# Nanobody mutations against a Micromonospora nucleotidyl transferase domain protein

The target is the polymerase nucleotidyl transferase domain-containing protein from Micromonospora sp. TSRI0369.

Target sequence: MTISGMKRQRAALLVEQFLERLDQLQDEWPLRLVTEVCVFGSFARGAPEPADVDLDIEFDGTDWQFASERAQALSAGRDPHGDLRRPLVGRTRGCQLVYNMRARADFDLTLL

Starting nanobody, numbered sequentially: EVQLVESGGGLVQAGGSLRLSCVASGITHPSTRAAWYRQPPGNERDWVATIIRRIIVFADSVKGRFTVSRDNAKNTLYLQMNSLEPEDTATYYCWDKDHTIWGQGTLVTVSS

Predicted complex (target, then binder):
């Protein structure tokens, strides 16, 4: 069975939980790498029943420890951003996280 | 008594810039969580951006155009608005979550 949307009140709760986790953990690795977050998509545009909460997590991807962990995750077929996703949303469903979407728009394919 | 006072609003042409200030008085410690909201004429109050200590969380509608900063020595929250559009016309309010208070608002009018 497919659930196509959620009540806006629940979406707002997911955002509040996200902000609370960010507040609690932002001084610790890996969340100390996060610089900005953008809330976008249908929830951000005011939809009464958004499909999910869309979050763009801007972070310092040049951190060598993170780059090492990301490479290991990729080699193992695991989520390369799992170290960021897990503390931000845990096991909660309804949030769609994307990473460095703003930086990619401003950035040539050469990695730093 | 804690009070928030916004200033810096006014009339500006599309494409222009404004910097809003929100001065907090009567506080004993800086808030860790503060936000900007706006209320377009005849509409509900909309969230614009939240600052959580050092991390800024933006609504997509203002991404890349608005910046939030804070001067803790002056107990002042700033909203730098660039590339203003007529749709940005609204009364802008600051909100301090830790003290649960709103400012009085400052009107921004963007002409086409």
């Amino acid at each position: 069975m497919t659930i196509s949307g959620m009540k806006r009140q629940r979406a707002a709760l997911l955002v509040e939980q996200f902000l609370e986790r960010l507040d609690q953990l932002q001084d610790e690795w890996p969340l100390r790498l996060v610089t900005e977050v953008c809330v976008f998509g249908s929830f951000a545009r005011g939809a009464p029943e958004p499909a999910d909460v869309d979050l763009d997590i801007e972070f310092d991807g040049t951190d060598w420890q993170f780059a090492s962990e990301r490479a290991q995750a990729l080699s193992a077929g695991r989520d390369p951003h799992g170290d960021l996703r897990r503390p931000l949303v845990g096991r909660t469903r309804g949030c769609q996280l994307v990473y460095n979407m703003r930086a990619r728009a401003d950035f040539d394919l050469t990695l730093l | 008594e804690v009070q928030l006072v916004e200033s810096g609003g006014g009339l500006v042409q599309a494409g222009g810039s404004l910097r809003l200030s929100c001065v907090a008085s009567g506080i004993t410690h800086p808030s860790t969580r503060a936000a900007w909201y706006r209320q377009p004429p005849g509409n509900e109050r909309d969230w614009v951006a939240t600052i959580i200590r050092r991390i800024i969380v933006f609504a997509d509608s203002v991404k890349g155009r608005f910046t939030v900063s804070r001067d803790n020595a002056k107990n002042t929250l700033y909203l730098q608005m660039n590339s203003l559009e007529p749709e940005d016309t609204a009364t802008y309010y600051c909100w301090d979550k830790d003290h649960t208070i709103w400012g009085q608002g400052t009107l921004v009018t963007v002409s086409s």

All structures and binding outcomes here are computed predictions, not measurements.

## 1. I52L

The CDR2 mutation I52L makes the modelled interaction stronger. Isoleucine rests against target L19 and D23 and hydrogen-bonds to Q26 through its backbone. Leucine keeps D23, loses that bond and trades L19 for L22, while binder I55 loses contact with Q26. Branching farther from the backbone may fit this helix face better. This candidate becomes the baseline.

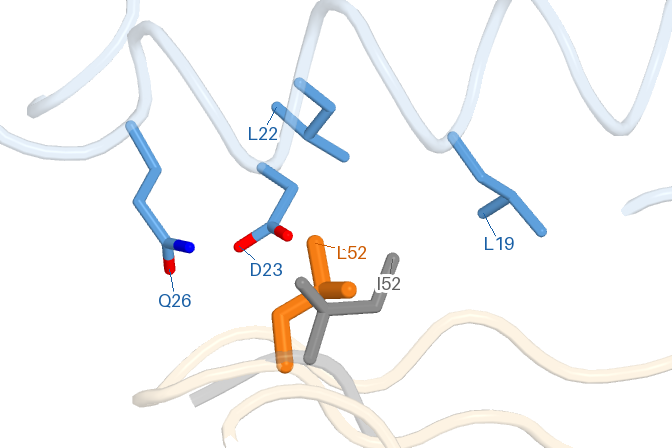
I52L beside target L19, L22, D23 and Q26, with the old side chain gray, the new one orange and target residues blue. Only one of the repeated predictions is pictured each time, with dashes for its possible hydrogen bonds; the discussion ignores those that don't recur across predictions.

## 2. T50L and L52F

With T50L and L52F in CDR2, the candidate scores far below the baseline. T50 only grazes target L19, and L52 sits against L22 and D23. Enlarging both may crowd the helix, but the mutant has no reliable placement to inspect.

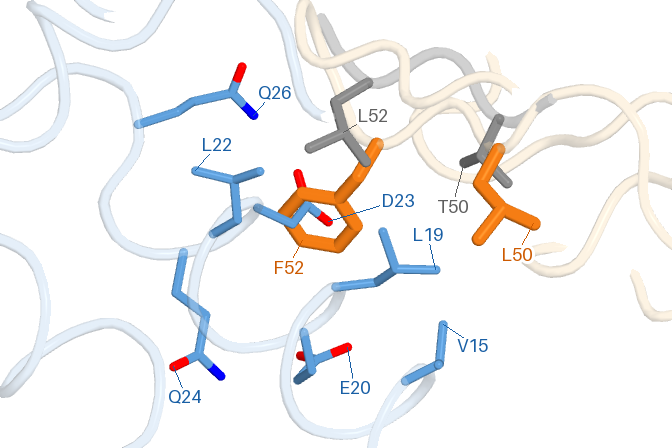
T50L and L52F, overlaid on the baseline pose, near target L19, L22 and D23.

## 3. I55G and F58Y

Pairing I55G with F58Y in CDR2 makes the modelled interaction much weaker, and the binding pose becomes uncertain. In the baseline, I55 covers target L22 and V34, while F58 touches E36 and makes backbone hydrogen bonds with V37 and V39. Glycine removes a hydrophobic side chain and loosens the backbone, making it the likelier suspect.

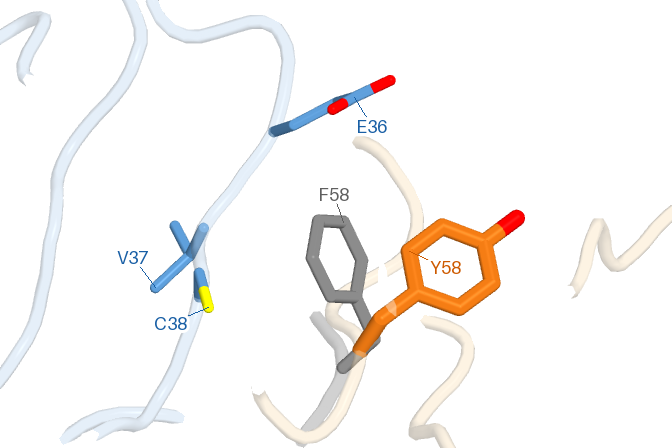
F58Y, overlaid on the baseline pose, near target E36, V37 and C38.

## 4. L52F

On its own, L52F scores far below the baseline. No dependable pose emerges, so this mutation is enough to produce the kind of loss seen in candidate 2. The space leucine fills beside target L22 and D23 probably cannot take a rigid aromatic ring.

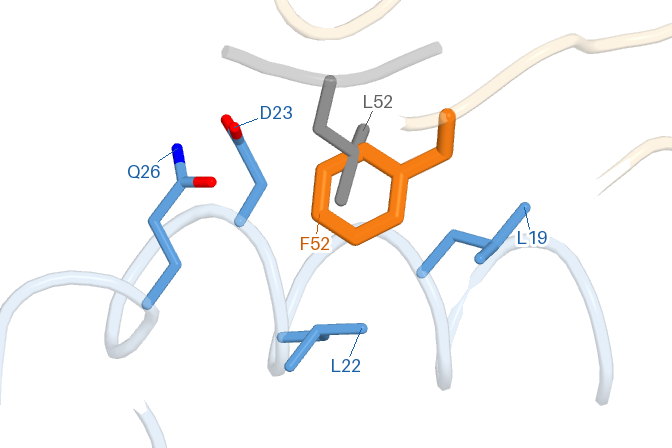
L52F near target L19, L22, D23 and Q26.

## 5. T32S and L52A

The modelled interaction gets much weaker with T32S and L52A. In CDR1, serine brushes target D23 just as threonine does. Alanine gives up leucine's packing with L22 and D23, making only a backbone hydrogen bond to Q26. Binder I55 gains contact with Q26 and K97 a salt bridge to E20, but these apparently cannot make up for an underfilled position 52.

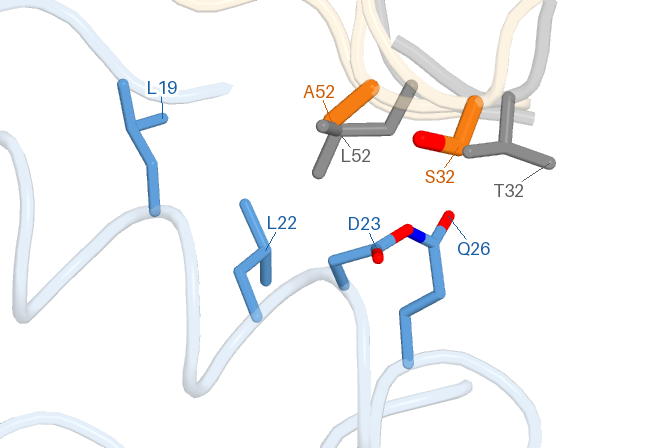
T32S and L52A near target L22, D23 and Q26.

## 6. R54N and I55V

Combining R54N and I55V in CDR2 puts the candidate below the baseline. Arginine lies against target R32 and hydrogen-bonds to the backbone of Q26 and V34, whereas the shorter asparagine bonds to Q26 and D27. Valine keeps isoleucine's contacts with L22 and V34 and adds E36. Lost reach at 54 is a plausible cause, though the two effects are not separated.

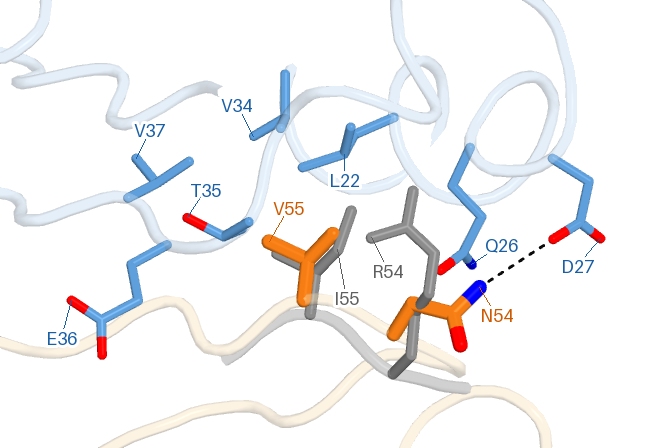
R54N and I55V near target L22, Q26, D27, V34 and E36.

## 7. R33K and F58M

R33K plus F58M weakens the modelled interaction. R33, in CDR1, forms salt bridges with target E16 and E20 and leans on L19. Lysine holds none of these contacts, suggesting that arginine's length and broad charged tip matter as well as its charge. Methionine preserves the backbone bonds at 58 but loses target E36.

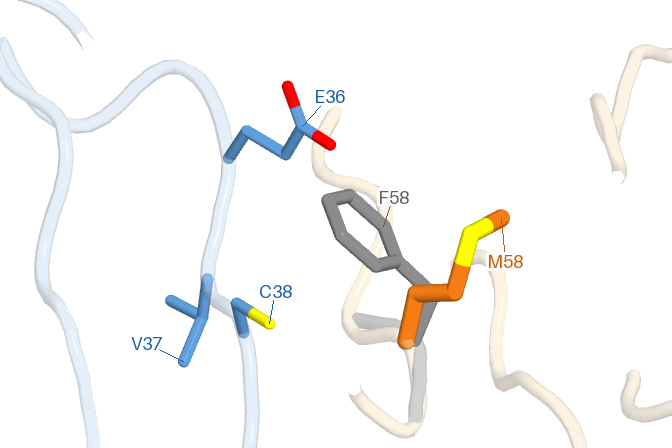
F58M near target E36, V37 and C38.

## 8. R53S and V57M

The CDR2 pair R53S and V57M scores below the baseline. Serine replaces arginine's salt bridge to target D27 and packing with Q26 by a hydrogen bond to Q26. Methionine keeps valine's L19 and V37 contacts and reaches F18 and V39, while binder I55 also engages Q26. The lost charge pair or crowding at 57 may outweigh these gains.

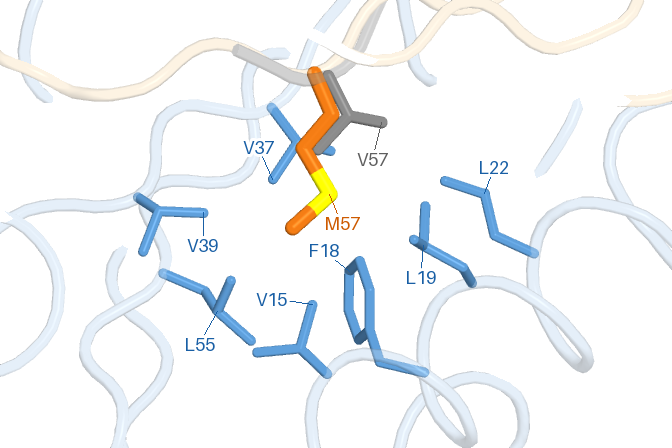
V57M among target F18, L19, V37 and V39.

## 9. R54S and V57I

With R54S and V57I, the modelled interaction is much weaker. Serine hydrogen-bonds to target Q26 but cannot match arginine's reach to R32 and V34. Isoleucine meets the same L19 and V37 as valine. Elsewhere, binder I55 picks up Q26 and E36, and R33 loses its salt bridge to E20. Shortening 54 again looks costly, although extra bulk at 57 could contribute.

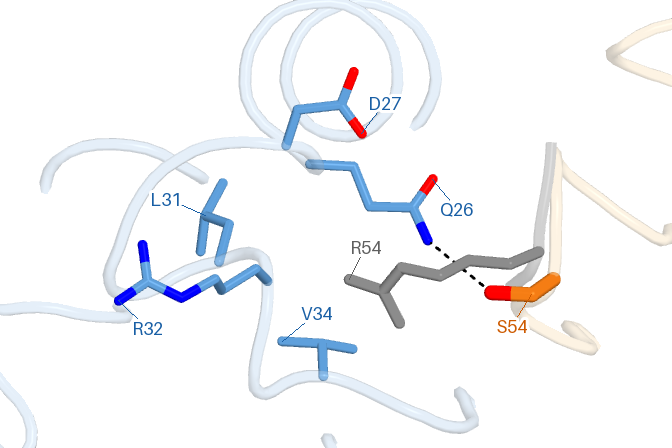
R54S near target Q26, D27, R32 and V34.

## 10. R53N and F58Y

R53N with F58Y scores about level with the baseline, which stays in place. Asparagine only skims target D23, Q26 and D27, but binder R54 takes over the D27 salt bridge and I55 adds a backbone bond to Q26, perhaps compensating. Tyrosine retains phenylalanine's contacts, which suggests that glycine is the problem in candidate 3.

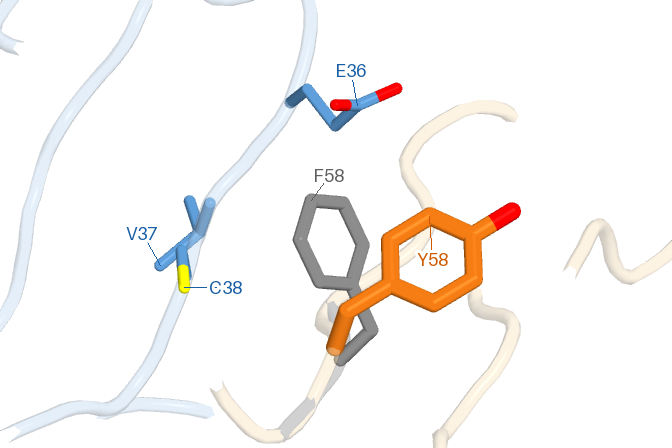
F58Y beside target E36, V37 and C38.

## 11. R33D and F58L

Together, R33D and F58L make the modelled interaction much weaker. Aspartate loses arginine's contacts with target E16, E20 and L19, and puts a negative charge near an acidic patch. Leucine keeps the contacts at 58, and binder I55 gains Q26, so the charge reversal is the more likely cause.

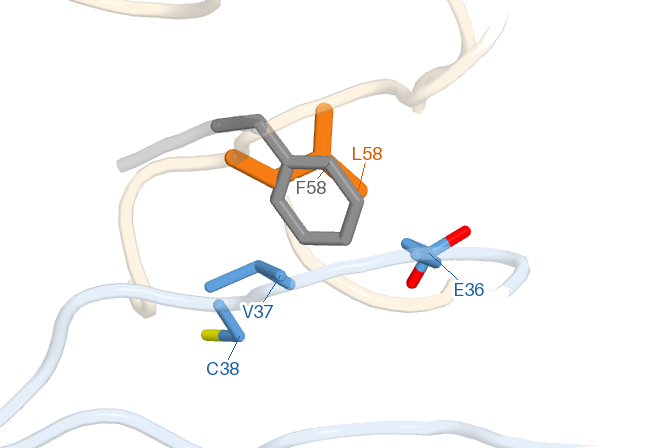
F58L near target E36, V37 and C38.

## 12. V57M and F58W

A candidate carrying V57M and F58W scores far below the baseline. Methionine adds target V39, and tryptophan keeps the backbone bonds while exchanging E36 for C38 and R102. Binder I55 gains Q26 and T35, and R54 gains a salt bridge to D27 but loses its V34 bond. Two bulkier neighbours may shift CDR2 unfavorably despite the added contacts.

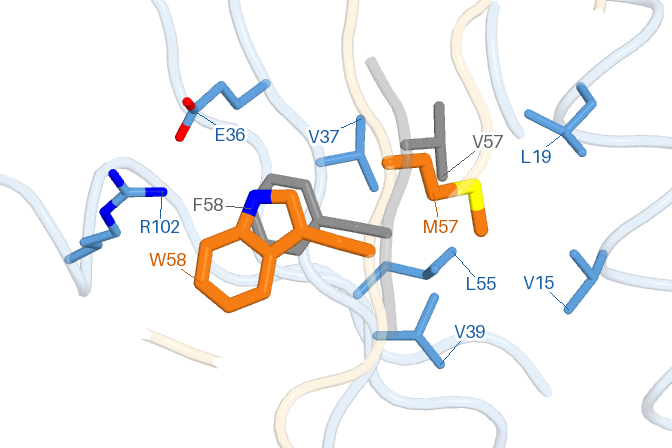
V57M and F58W near target L19, E36, V37, V39 and R102.

## 13. T28D and F58Y

The modelled interaction gets stronger with T28D and F58Y. Position 28, in CDR1, has no lasting target contact before or after. Tyrosine, like phenylalanine, touches target E36 and pairs its backbone with V37 and V39. The contacts do not explain the gain, and neither mutation is tested alone. Both join L52 in the new baseline.

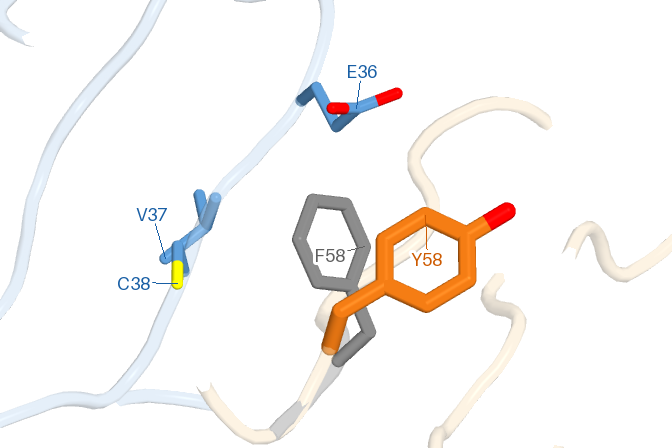
F58Y alongside target E36, V37 and C38.

## 14. L52F and R53K

L52F combined with R53K scores far below the baseline. The complex is too uncertain to show whether lysine can replace R53, which in this baseline forms salt bridges with target D23 and D27. Since phenylalanine alone is damaging beside L22 and D23, this says little about lysine.

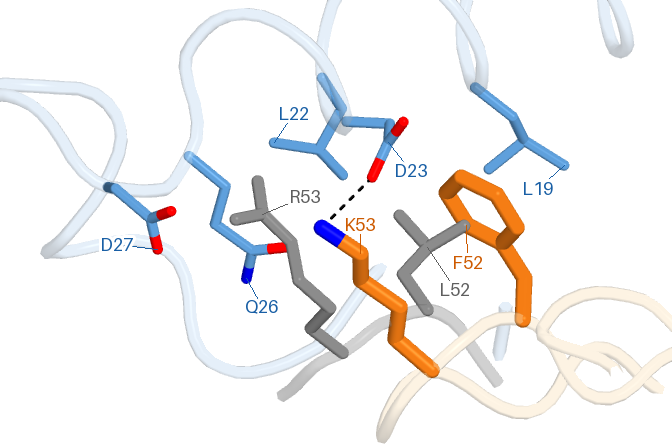
L52F and R53K near target L22, D23, Q26 and D27.

## 15. R53L and R54I

Introducing R53L and R54I leaves the modelled interaction much weaker, with no trustworthy pose. Hydrophobic side chains can reproduce neither R53's salt bridges to target D23 and D27 nor R54's side-chain bonds to the backbone of Q26 and V34. This polar patch probably needs polar partners.

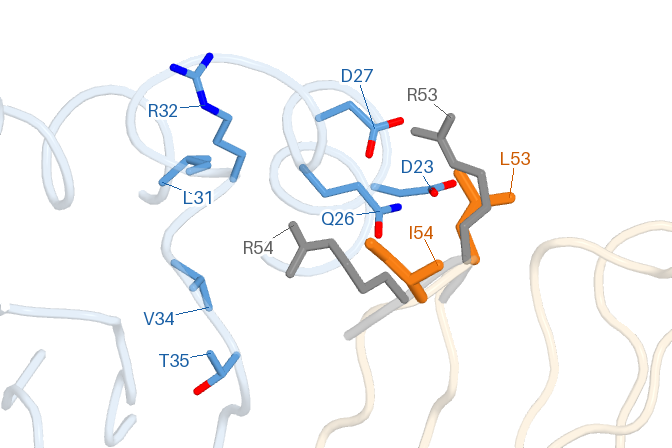
R53L and R54I, overlaid on the baseline pose, near target D23, Q26, D27, R32 and V34.

## 16. L52V and I56L

The CDR2 mutations L52V and I56L score above the baseline. Valine retains target L22 and D23 and restores the backbone bond to Q26, while position 56 keeps its backbone pairing with V37. Binder T32 now hydrogen-bonds to D23, R54 adds a bond to Q26, and I55 touches Q26. The loop may settle more snugly, though credit belongs to the pair. The baseline now carries D28, V52, L56 and Y58.

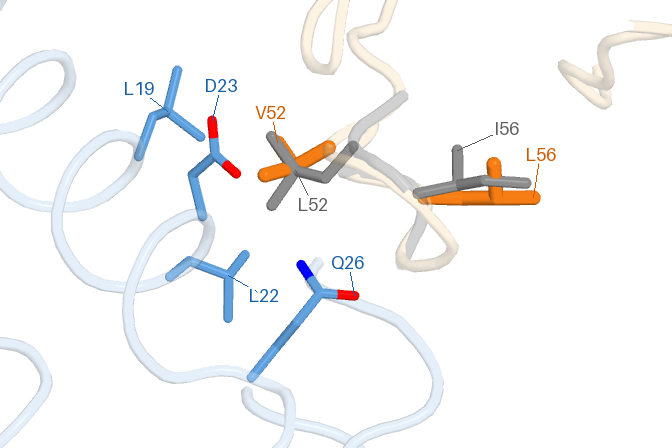
L52V and I56L, with target L19, L22, D23 and Q26.

## 17. I55R

I55R alone makes the modelled interaction much weaker. Isoleucine nestles among target L22, Q26, V34 and E36, and with arginine the binder finds no convincing placement. Even with E36 nearby, a long charged side chain appears ill suited to this partly hydrophobic pocket.

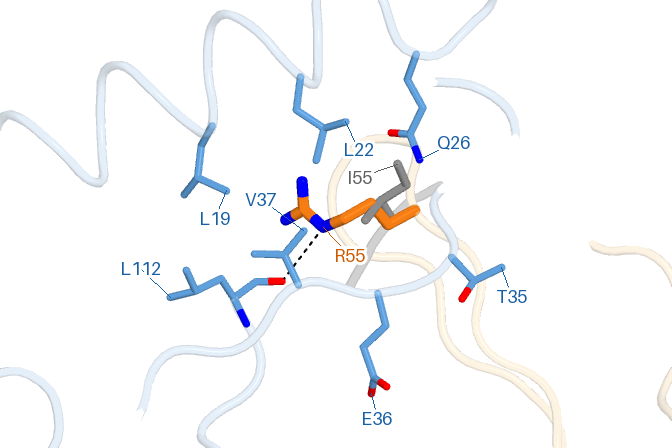
I55R near target L22, Q26, E36 and V37.

## 18. T32V and I55L

With T32V and I55L, the candidate scores far below the baseline and its pose is unresolved. Valine lacks the hydroxyl that lets T32 hydrogen-bond to target D23. Leucine stays hydrophobic but branches differently from isoleucine, which may spoil the fit against L22 and V34. Either could be responsible.

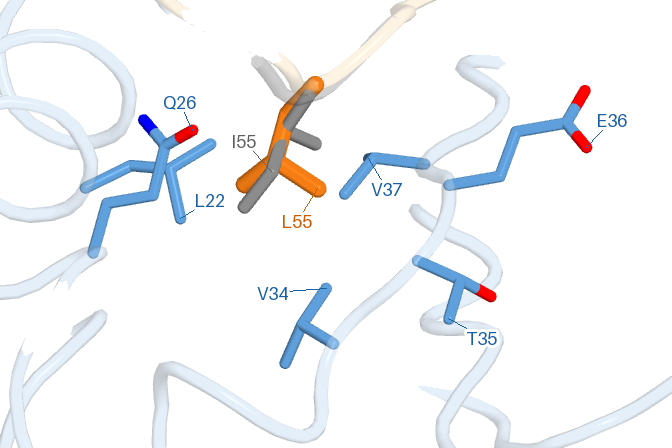
I55L near target L22, Q26, V34 and E36.

## What the target wants from a binder

Candidate 16 is the best design overall. It carries T28D, I52V, I56L and F58Y, and its predicted interaction is confidently placed and much stronger than the starting nanobody's.

Final sequence: EVQLVESGGGLVQAGGSLRLSCVASGIDHPSTRAAWYRQPPGNERDWVATIVRRILVYADSVKGRFTVSRDNAKNTLYLQMNSLEPEDTATYYCWDKDHTIWGQGTLVTVSS

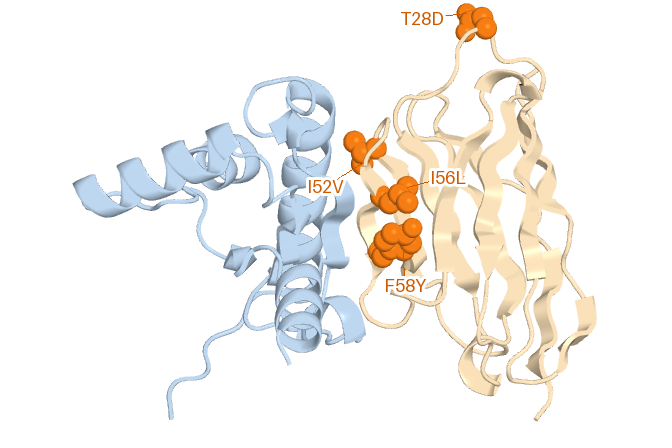
The final complex, with the target pale blue, the binder pale orange and side chains that differ from the start as orange spheres.

The predictions favor a binder that pairs with the target's strand while covering the adjacent helix. Binder L56, Y58 and D60 make backbone hydrogen bonds with target V37 and V39, supported by framework W47 against V39 and K63 against C38. The hydrophobic surface suits modest aliphatic side chains: valine or leucine at 52 against target L22, isoleucine at 55 against L22 and V34, and valine at 57 against L19 and V37. Tyrosine or phenylalanine fits at 58.

Around that core, the predictions favor positive and hydrogen-bonding groups. Binder R33 and K97 pair with target E16, R53 with D23 and D27, R54 with Q26, and T32 with D23.

The clearest things to avoid are phenylalanine at 52 and arginine at 55, each unfavorable alone. Paired mutations also argue, less directly, against replacing R33 or R54, shrinking 52 to alanine, changing I55, or adding bulk at 57, even when new contacts appear.